# Side-Chain Replacements in a Nanobody Against a Se/S Carrier-like Protein

Target, a putative Se/S carrier protein-like domain-containing protein from Bacillota (possibly one domain of it): MKYNYITFKSVSFAMKAESILKKKGMDYKTIPVPRSISSDCGISIRFKKEDYKEIEFLLKGVYEKIYLDLEIK

Starting nanobody, numbered sequentially from its first residue: QVQLVESGGGSVQAGGSLRLSCAASGNTSSLKTMGWFRQGPGKEREGVASIHIKYGSTYYTDSVKGRFTISQDNAKNTIYLQMNSLKPEDTAMYFCAGTSISIVGPVRPSDYSYWGRGTQVTVSS

The predicted pose of the binder on its target:
Amino acid sequence: MKYNYITFKSVSFAMKAESILKKKGMDYKTIPVPRSISSDCGISIRFKKEDYKEIEFLLKGVYEKIYLDLEIK
Amino acid sequence: QVQLVESGGGSVQAGGSLRLSCAASGNTSSLKTMGWFRQGPGKEREGVASIHIKYGSTYYTDSVKGRFTISQDNAKNTIYLQMNSLKPEDTAMYFCAGTSISIVGPVRPSDYSYWGRGTQVTVSS
């Protein structure tokens, strides 16, 4: 199963990202960073692929890295 | 194993254009994201642009937005960098790079595993 994830440099950035997405009514899930991803912050946001463009725009300067089509085993 | 070969570098006057090409060969199905880096005299290597091979999603560093365009021809396993409105500050060795990590965002050398030998771009004022 493949998913899309956003990682952050800190919990503060992750919380800011969630606040932005919630205010915009975006469909997302806040989850622990998958073990296959390396991140300083243990929180990630999972999102739908079709929302990538809007999410990248909204979170510019807030996200650290966006992973597309990551398969978690 | 993946090999990357750049071409299209050269010398131009400020305001001119160049198009770089990077042909990939070998196990190219492992490449998820490709990009361009550059290194100017006495400077660190910096990310310029990237493209996600499957989705075509692009990212550009701020200093080249609106002037440079990254694109791909998947039938040829090739990416391009169209460089318009060139400035002397764009003078650098340009490197093609590839990664098996499916990422979009800031173009950082640590995310890339495969590298070309580079092609020189010189912009005279």
């Amino acid at each position: 199963m493949k998913y899309n994830y956003i990682t952050f440099k800190s919990v503060s950035f992750a919380m800011k990202a969630e606040s932005i997405l919630k205010k915009k009514g975006m469909d997302y899930k806040t989850i622990p960073v998958p073990r296959s991803i390396s991140s300083d912050c243990g929180i990630s946001i999972r999102f739908k692929k079709e929302d990538y463009k809007e999410i990248e725009f909204l979170l510019k300067g807030v996200y650290e890295k966006i992973y597309l089509d990551l398969e978690i085993k | 194993q993946v090999q990357l070969v750049e071409s299209g570098g050269g010398s131009v006057q400020a305001g001119g254009s160049l198009r770089l090409s990077c042909a990939a060969s070998g196990n190219t199905s492992s490449l998820k994201t490709m990009g361009w880096f550059r290194q100017g005299p006495g400077k660190e290597r910096e990310g310029v642009a990237s493209i996600h091979i499957k989705y075509g999603s692009t990212y550009y560093t701020d200093s080249v937005k609106g002037r440079f365009t990254i694109s791909q021809d998947n039938a040829k396993n090739t990416i391009y960098l169209q460089m318009n409105s060139l400035k002397p500050e764009d003078t650098a060795m340009y490197f093609c790079a590839g990664t098996s990590i499916s990422i979009v965002g800031p173009v950082r050398p640590s995310d890339y595993s495969y590298w070309g030998r580079g092609t020189q771009v010189t912009v005279s004022s």

All structures here are computed, and so are all effects, which rest on how a structure prediction model rates the interface; nothing was measured.

Round 1. The first replacement is L31->I, in CDR1 of the nanobody. The L31->I variant is predicted to bind the target about as well as the parent, which here is the starting design. Neither leucine nor isoleucine makes a steady contact with the target. The two side chains are also close in size and equally greasy, so a neutral result is unsurprising. The parent stays unchanged.

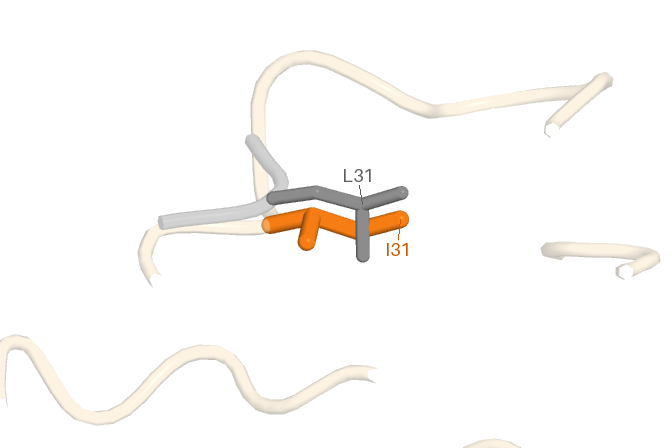
Close-up of L31->I, with the old side chain gray and the new one orange; no target residue, which would be blue, is close enough to be drawn. In every panel, a dashed line is a polar contact in that particular model; the discussion ignores those that don't recur across predictions.

Round 2. The replacement is V104->W, in the middle of CDR3. Swapped into the parent, it is predicted to impair binding to the target. V104 rests against the target's Y52 and L68, and its backbone hydrogen-bonds with the backbone of I66. With tryptophan there, the model cannot settle on a placement for the nanobody. A likely reason is size: tryptophan is far bulkier than valine, and this spot lies close against the target. The parent is kept.

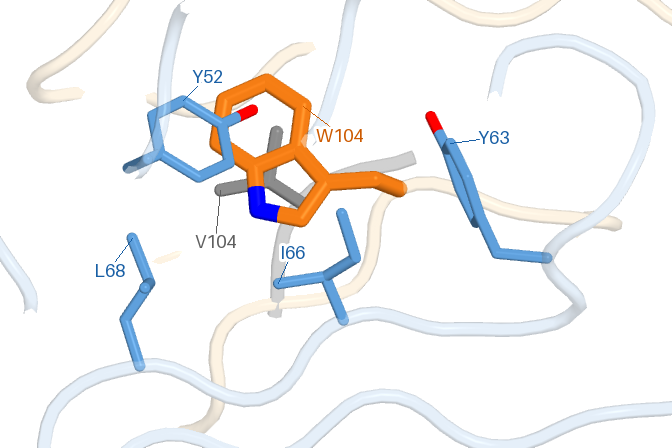
Close-up of V104->W, with target residues Y52, Y63, I66 and L68.

Round 3. The replacement is S102->R, also in CDR3. The variant behaves, in the model, as a compromised binder. In the parent, S102 pairs backbone to backbone with the target's L68, and its side chain adds a hydrogen bond to the backbone of the same residue. With arginine, no reliable docked arrangement emerges. The long, charged side chain probably does not fit where a small serine sat. The parent is kept.

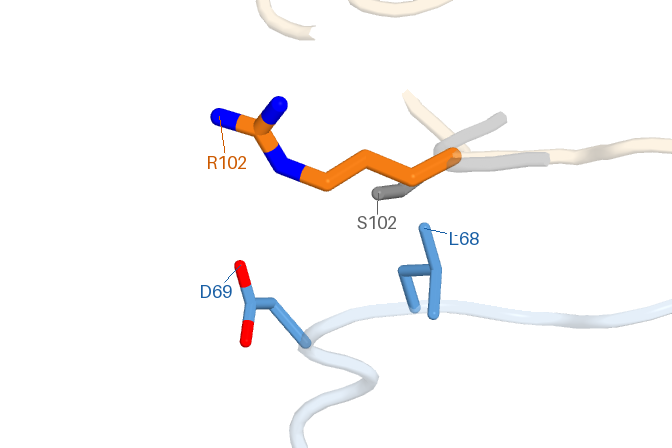
Close-up of S102->R, with target residues L68 and D69.

Round 4. Two CDR3 replacements come together: S102->G and V104->I. Under this pair, the interface with the target is expected to become neither stronger nor weaker. G102 keeps the backbone pairing with L68 but has no side chain to make the serine's other hydrogen bond. I104 keeps its backbone bond with I66 and its packing against Y52, but not its contact with L68. The nanobody also shifts: in CDR2, Y55 moves from D69 to L68, and K54 gives up its salt bridge with D69. Gains and losses may offset one another, though the pair cannot show what either replacement does alone. The parent is kept.

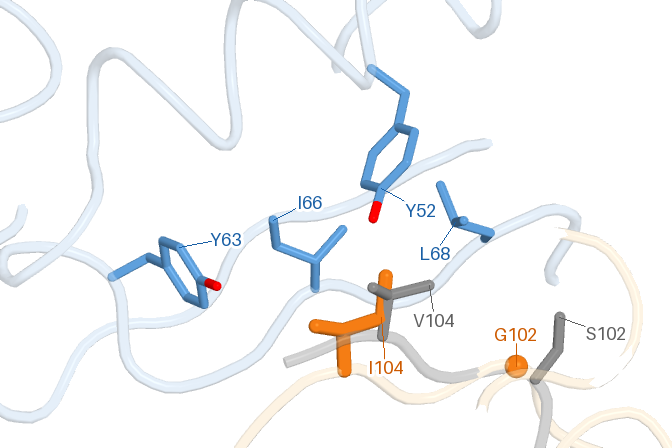
Close-up of S102->G and V104->I, with target residues Y52, Y63, I66 and L68.

Round 5. The replacement is S102->W. The variant is predicted to bind the target less avidly than the parent. The serine's two hydrogen bonds with L68 are again the contacts at stake, and again the model finds no dependable pose once they are disturbed. Tryptophan is uncharged, unlike the arginine tried earlier, so bulk is the likelier common problem. The parent is kept.

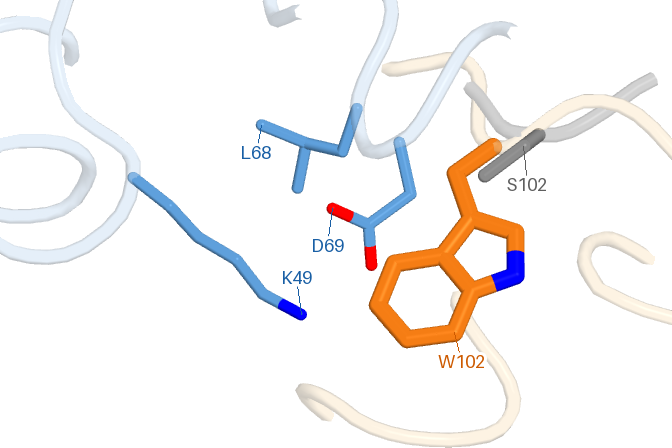
Close-up of S102->W, with target residues K49, L68 and D69.

Round 6. The replacement is I103->K, one position along CDR3. Swapped into the parent, this change is predicted to impair binding to the target. I103 lies against the target's K65 and Y67. Lysine in its place leaves the complex without a trustworthy arrangement. The inference is simple: a positive charge arrives beside the target's own positive K65, and a greasy contact is lost. The parent is kept.

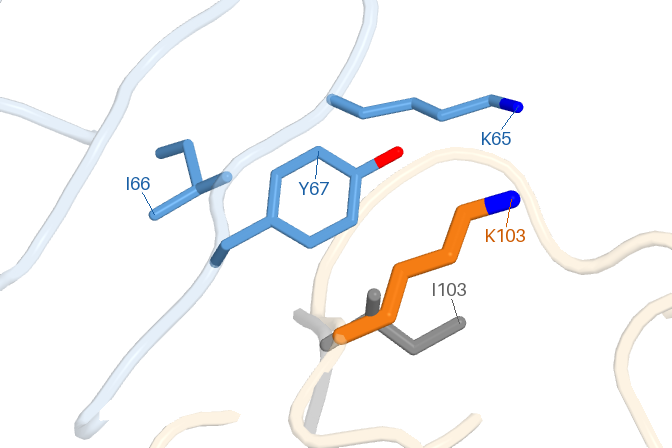
Close-up of I103->K, with target residues K65, I66 and Y67.

Round 7. The replacement is Y59->Q, in CDR2. The variant behaves, by prediction, as an improved binder. Yet the position itself hardly changes, since both tyrosine and glutamine only graze the target's E56 and Y63. The differences lie nearby: Y55 now packs against L68 instead of D69, S57 trades packing on Y52 for a hydrogen bond to it, and the nanobody's K65 is no longer near the target's K60, a like charge. These contacts do not clearly explain the gain. Q59 is carried forward in the new parent.

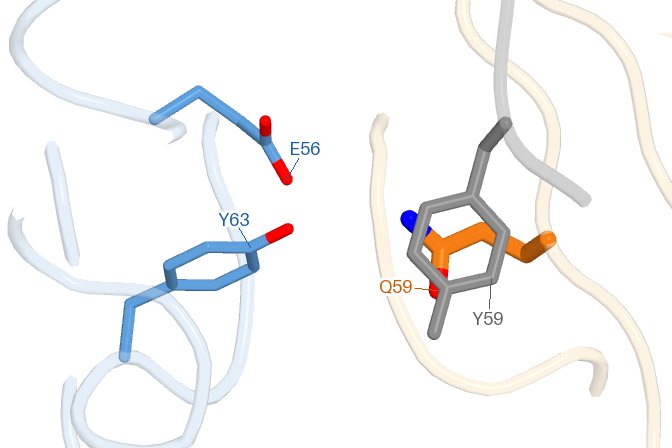
Close-up of Y59->Q, with target residues E56 and Y63.

Round 8. Two CDR3 replacements are made together: S102->I and D111->Y. Under them, the interface with the target is predicted to become much weaker. In the parent, S102 bonds to and packs against L68, while D111 forms a salt bridge with the target's K65. With both replaced, the model commits to no pose. Tyrosine cannot supply the negative charge that D111 offers K65, which may contribute, but the pair does not reveal how the loss divides between the two positions. The parent, with Q59, is kept.

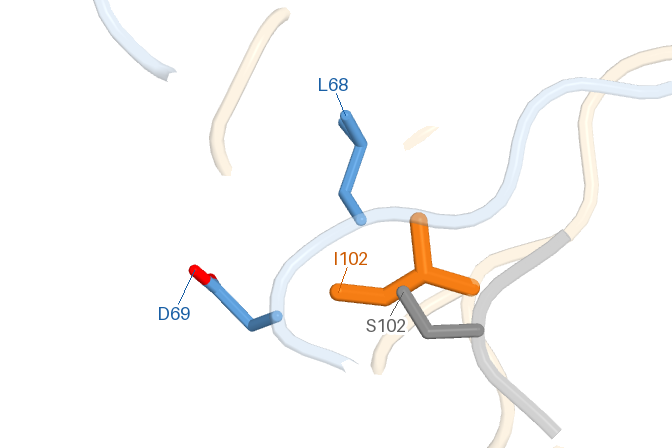
Close-up of S102->I, with target residues L68 and D69.

Round 9. Two replacements reverse charge: K54->E in CDR2 and R108->E in CDR3. The double variant is predicted to bind the target far more avidly than the parent. K54 sits near the target's K49, a like charge, whereas E54 forms a salt bridge with it, at the price of lying near the negative D69. R108 has no steady partner in the parent, whereas E108 forms a salt bridge with K65. Acids facing lysines are a plausible reason for the gain, but the two contributions are not separated. Both glutamates enter the new parent.

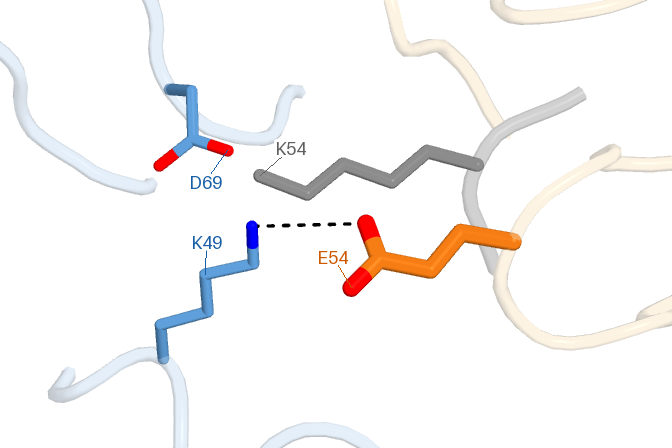
Close-up of K54->E, with target residues K49 and D69.

Round 10. The replacement is P106->Y, in CDR3. Swapped into the parent, it is predicted to boost binding to the target. Proline already packs against the target's E64 and K65. Tyrosine keeps that packing and adds a backbone-to-backbone hydrogen bond with E64, while the neighboring E108 now packs on K65 as well as bridging to it. Proline restricts backbone hydrogen bonding, so its removal may be what helps. E54 loses its salt bridge with K49 in this model, evidently without spoiling the result. Y106 is carried forward.

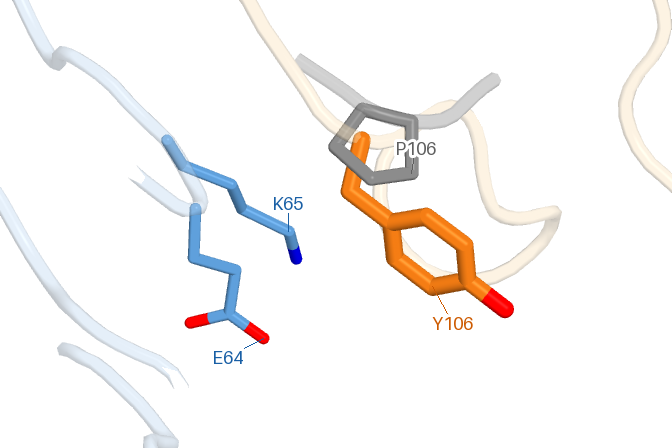
Close-up of P106->Y, with target residues E64 and K65.

Round 11. The replacement is Y106->Q, at the position just changed. In the model, the variant behaves as a binder equivalent to the parent. Glutamine retains the backbone bond with E64 and the packing on K65, and gives up only the packing on E64. That fits the idea that the backbone bond matters more here than the aromatic ring. The parent keeps Y106.

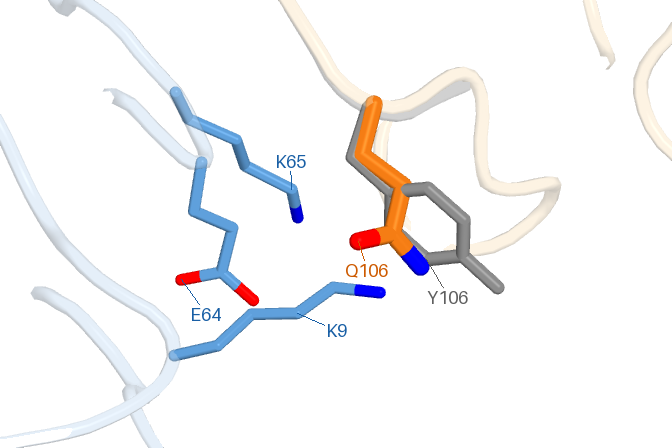
Close-up of Y106->Q, with target residues K9, E64 and K65.

Round 12. Two CDR3 replacements are paired: S102->T and G105->T. Under them, the interface with the target is predicted to become far weaker. S102 holds L68 through its backbone and by packing, while G105 merely brushes Y63, E64 and K65. With two threonines the docked arrangement is no longer dependable. Each adds bulk to a tight stretch of the loop, which may be the trouble, but the pair does not say which one matters. The parent is kept.

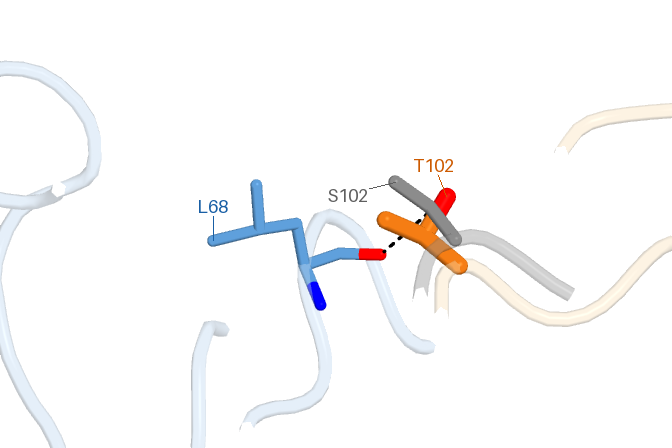
Close-up of S102->T, with target residue L68.

Round 13. The replacement is S57->K, in CDR2. The variant is predicted to bind the target far less avidly than the parent. Serine's hydrogen bond to Y52 disappears. Lysine does gain a salt bridge with the target's E56, but it also comes near K60, a like charge, and the neighboring Y55 no longer packs on K49 or K53. The new attraction seemingly fails to pay for what is lost around it. The parent is kept.

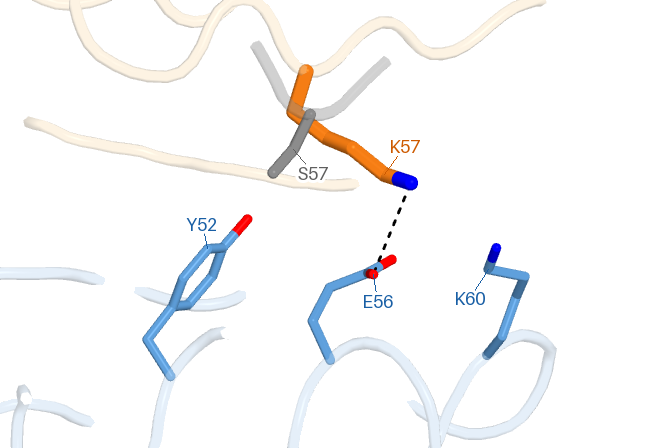
Close-up of S57->K, with target residues Y52, E56 and K60.

Round 14. The replacement is S102->F. Swapped into the parent, it is predicted to impair binding to the target severely. The parent's serine pairs with L68 through its backbone and packs on it. Phenylalanine leaves the model without a convincing pose, even though L68 is itself greasy. Size again looks like the obstacle. The parent is kept.

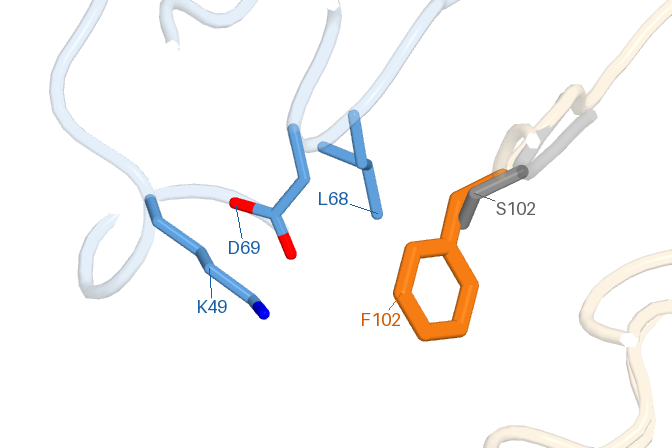
Close-up of S102->F, with target residues K49, L68 and D69.

Round 15. The replacement is I103->Q. The variant behaves, by prediction, as a badly compromised binder. Glutamine still packs on Y67 but no longer on K65. It carries no charge, so repulsion cannot be the whole story at this position; the loss of a greasy side chain is the reason that suits both glutamine and the earlier lysine. The parent is kept.

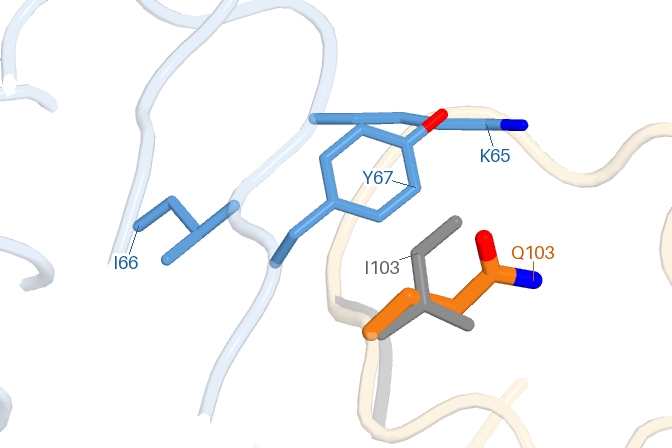
Close-up of I103->Q, with target residues K65, I66 and Y67.

Round 16. The replacement is E54->Q, in CDR2. Under it, the interface with the target is expected to become neither stronger nor weaker. In this parent E54 only skims K49, and Q54 has no steady contact at all, though Y55 also stops packing on K49. With so little contact to lose, the negative charge at 54 appears dispensable in this setting. The parent keeps E54.

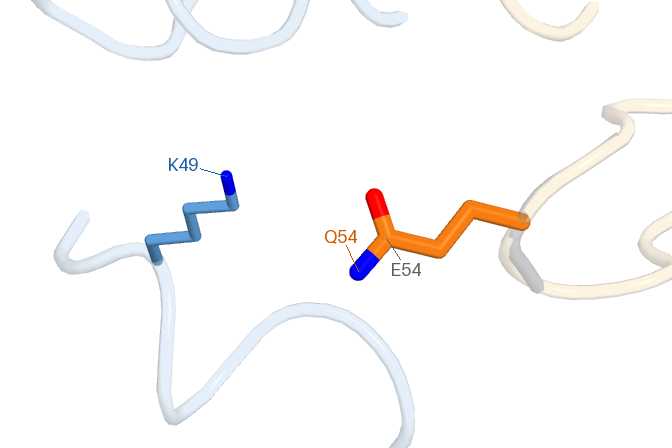
Close-up of E54->Q, with target residue K49.

Round 17. Two replacements are combined: Y55->F in CDR2 and V104->I in CDR3. The double variant is predicted to bind the target far less avidly than the parent. F55 still packs on K49, Y52 and L68, but not on K53. I104 keeps its backbone bond with I66 and its packing on Y52, and exchanges Y63 for I66 and L68. So modest a change in contacts does not account for so large a drop, and the pair leaves the responsible position open. The parent is kept.

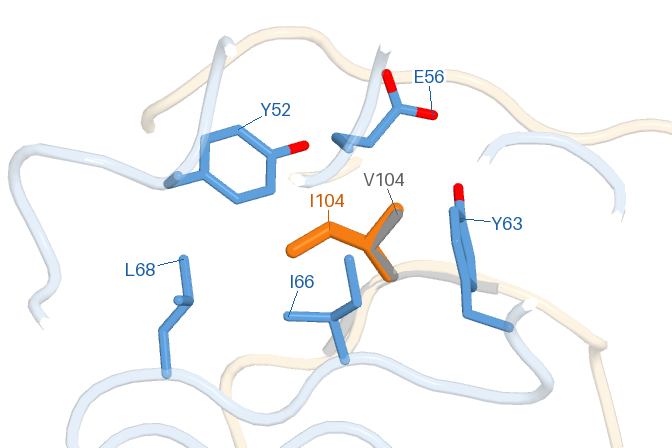
Close-up of V104->I, with target residues Y52, E56, Y63, I66 and L68.

Round 18. The replacement is I101->T, in CDR3. Swapped into the parent, it is predicted to impair binding to the target. Both side chains pack on Y67, but threonine is smaller and more polar, so its contact is probably poorer. Y106 also stops packing on K65. The parent is kept.

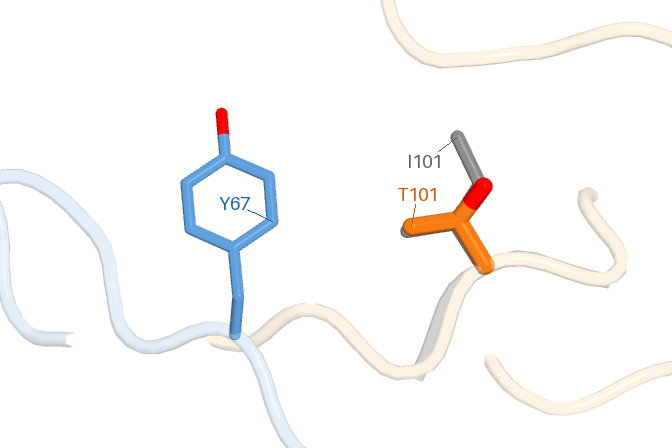
Close-up of I101->T, with target residue Y67.

Round 19. The replacement is S102->G, this time alone. The variant behaves, in the model, as a severely compromised binder. Glycine keeps the backbone bond with L68 but loses the packing on it, and a regained salt bridge between E54 and K49 does not rescue the interface. Glycine's extra flexibility may add to the cost. The parent is kept.

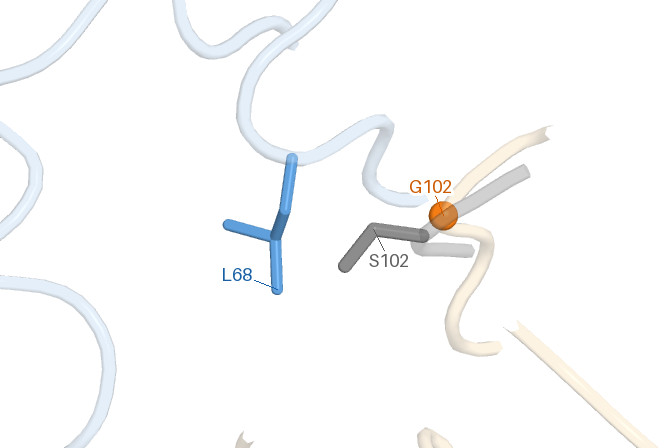
Close-up of S102->G, with target residue L68.

The best design overall is therefore the parent from round 10, which differs from the start by Y59->Q, K54->E, R108->E and P106->Y and is predicted to bind far better: QVQLVESGGGSVQAGGSLRLSCAASGNTSSLKTMGWFRQGPGKEREGVASIHIEYGSTQYTDSVKGRFTISQDNAKNTIYLQMNSLKPEDTAMYFCAGTSISIVGYVEPSDYSYWGRGTQVTVSS

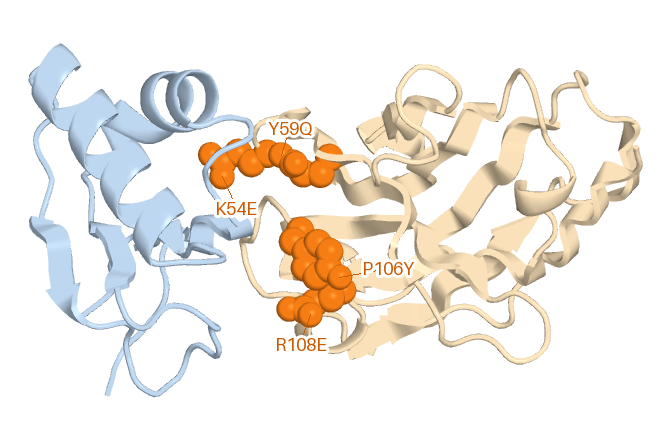
The whole final complex, with the target pale blue, the binder pale orange, and the side chains that differ from the start shown as orange spheres.

What does this target want from a binder? The predictions favor a CDR3 that lies along the target's strand from E64 to L68, with backbone hydrogen bonds from 102, 104 and 106. Position 102 favors serine: the large side chains all fail, and glycine alone fails in the later parent, though it was tolerated earlier alongside V104->I. Positions 101 and 103 favor greasy side chains against Y67. Position 104 suits valine; tryptophan does poorly, while isoleucine was tried only in pairs, with mixed results. Position 106 accepts tyrosine or glutamine.

The lysines call for acids near K65, a role filled by E108 and D111, although neither was tested alone. An acid at 54 came in with a large gain, yet later proved replaceable by glutamine. In CDR2, S57 is best left small, Q59 is favored over tyrosine for reasons the contacts leave unclear, and Y55 packs broadly on the helix, so changing it is a risk not yet isolated. The things to avoid are bulk at 102 and 104, polar side chains at 101 and 103, and a lysine at 57 or 103, near the target's own lysines.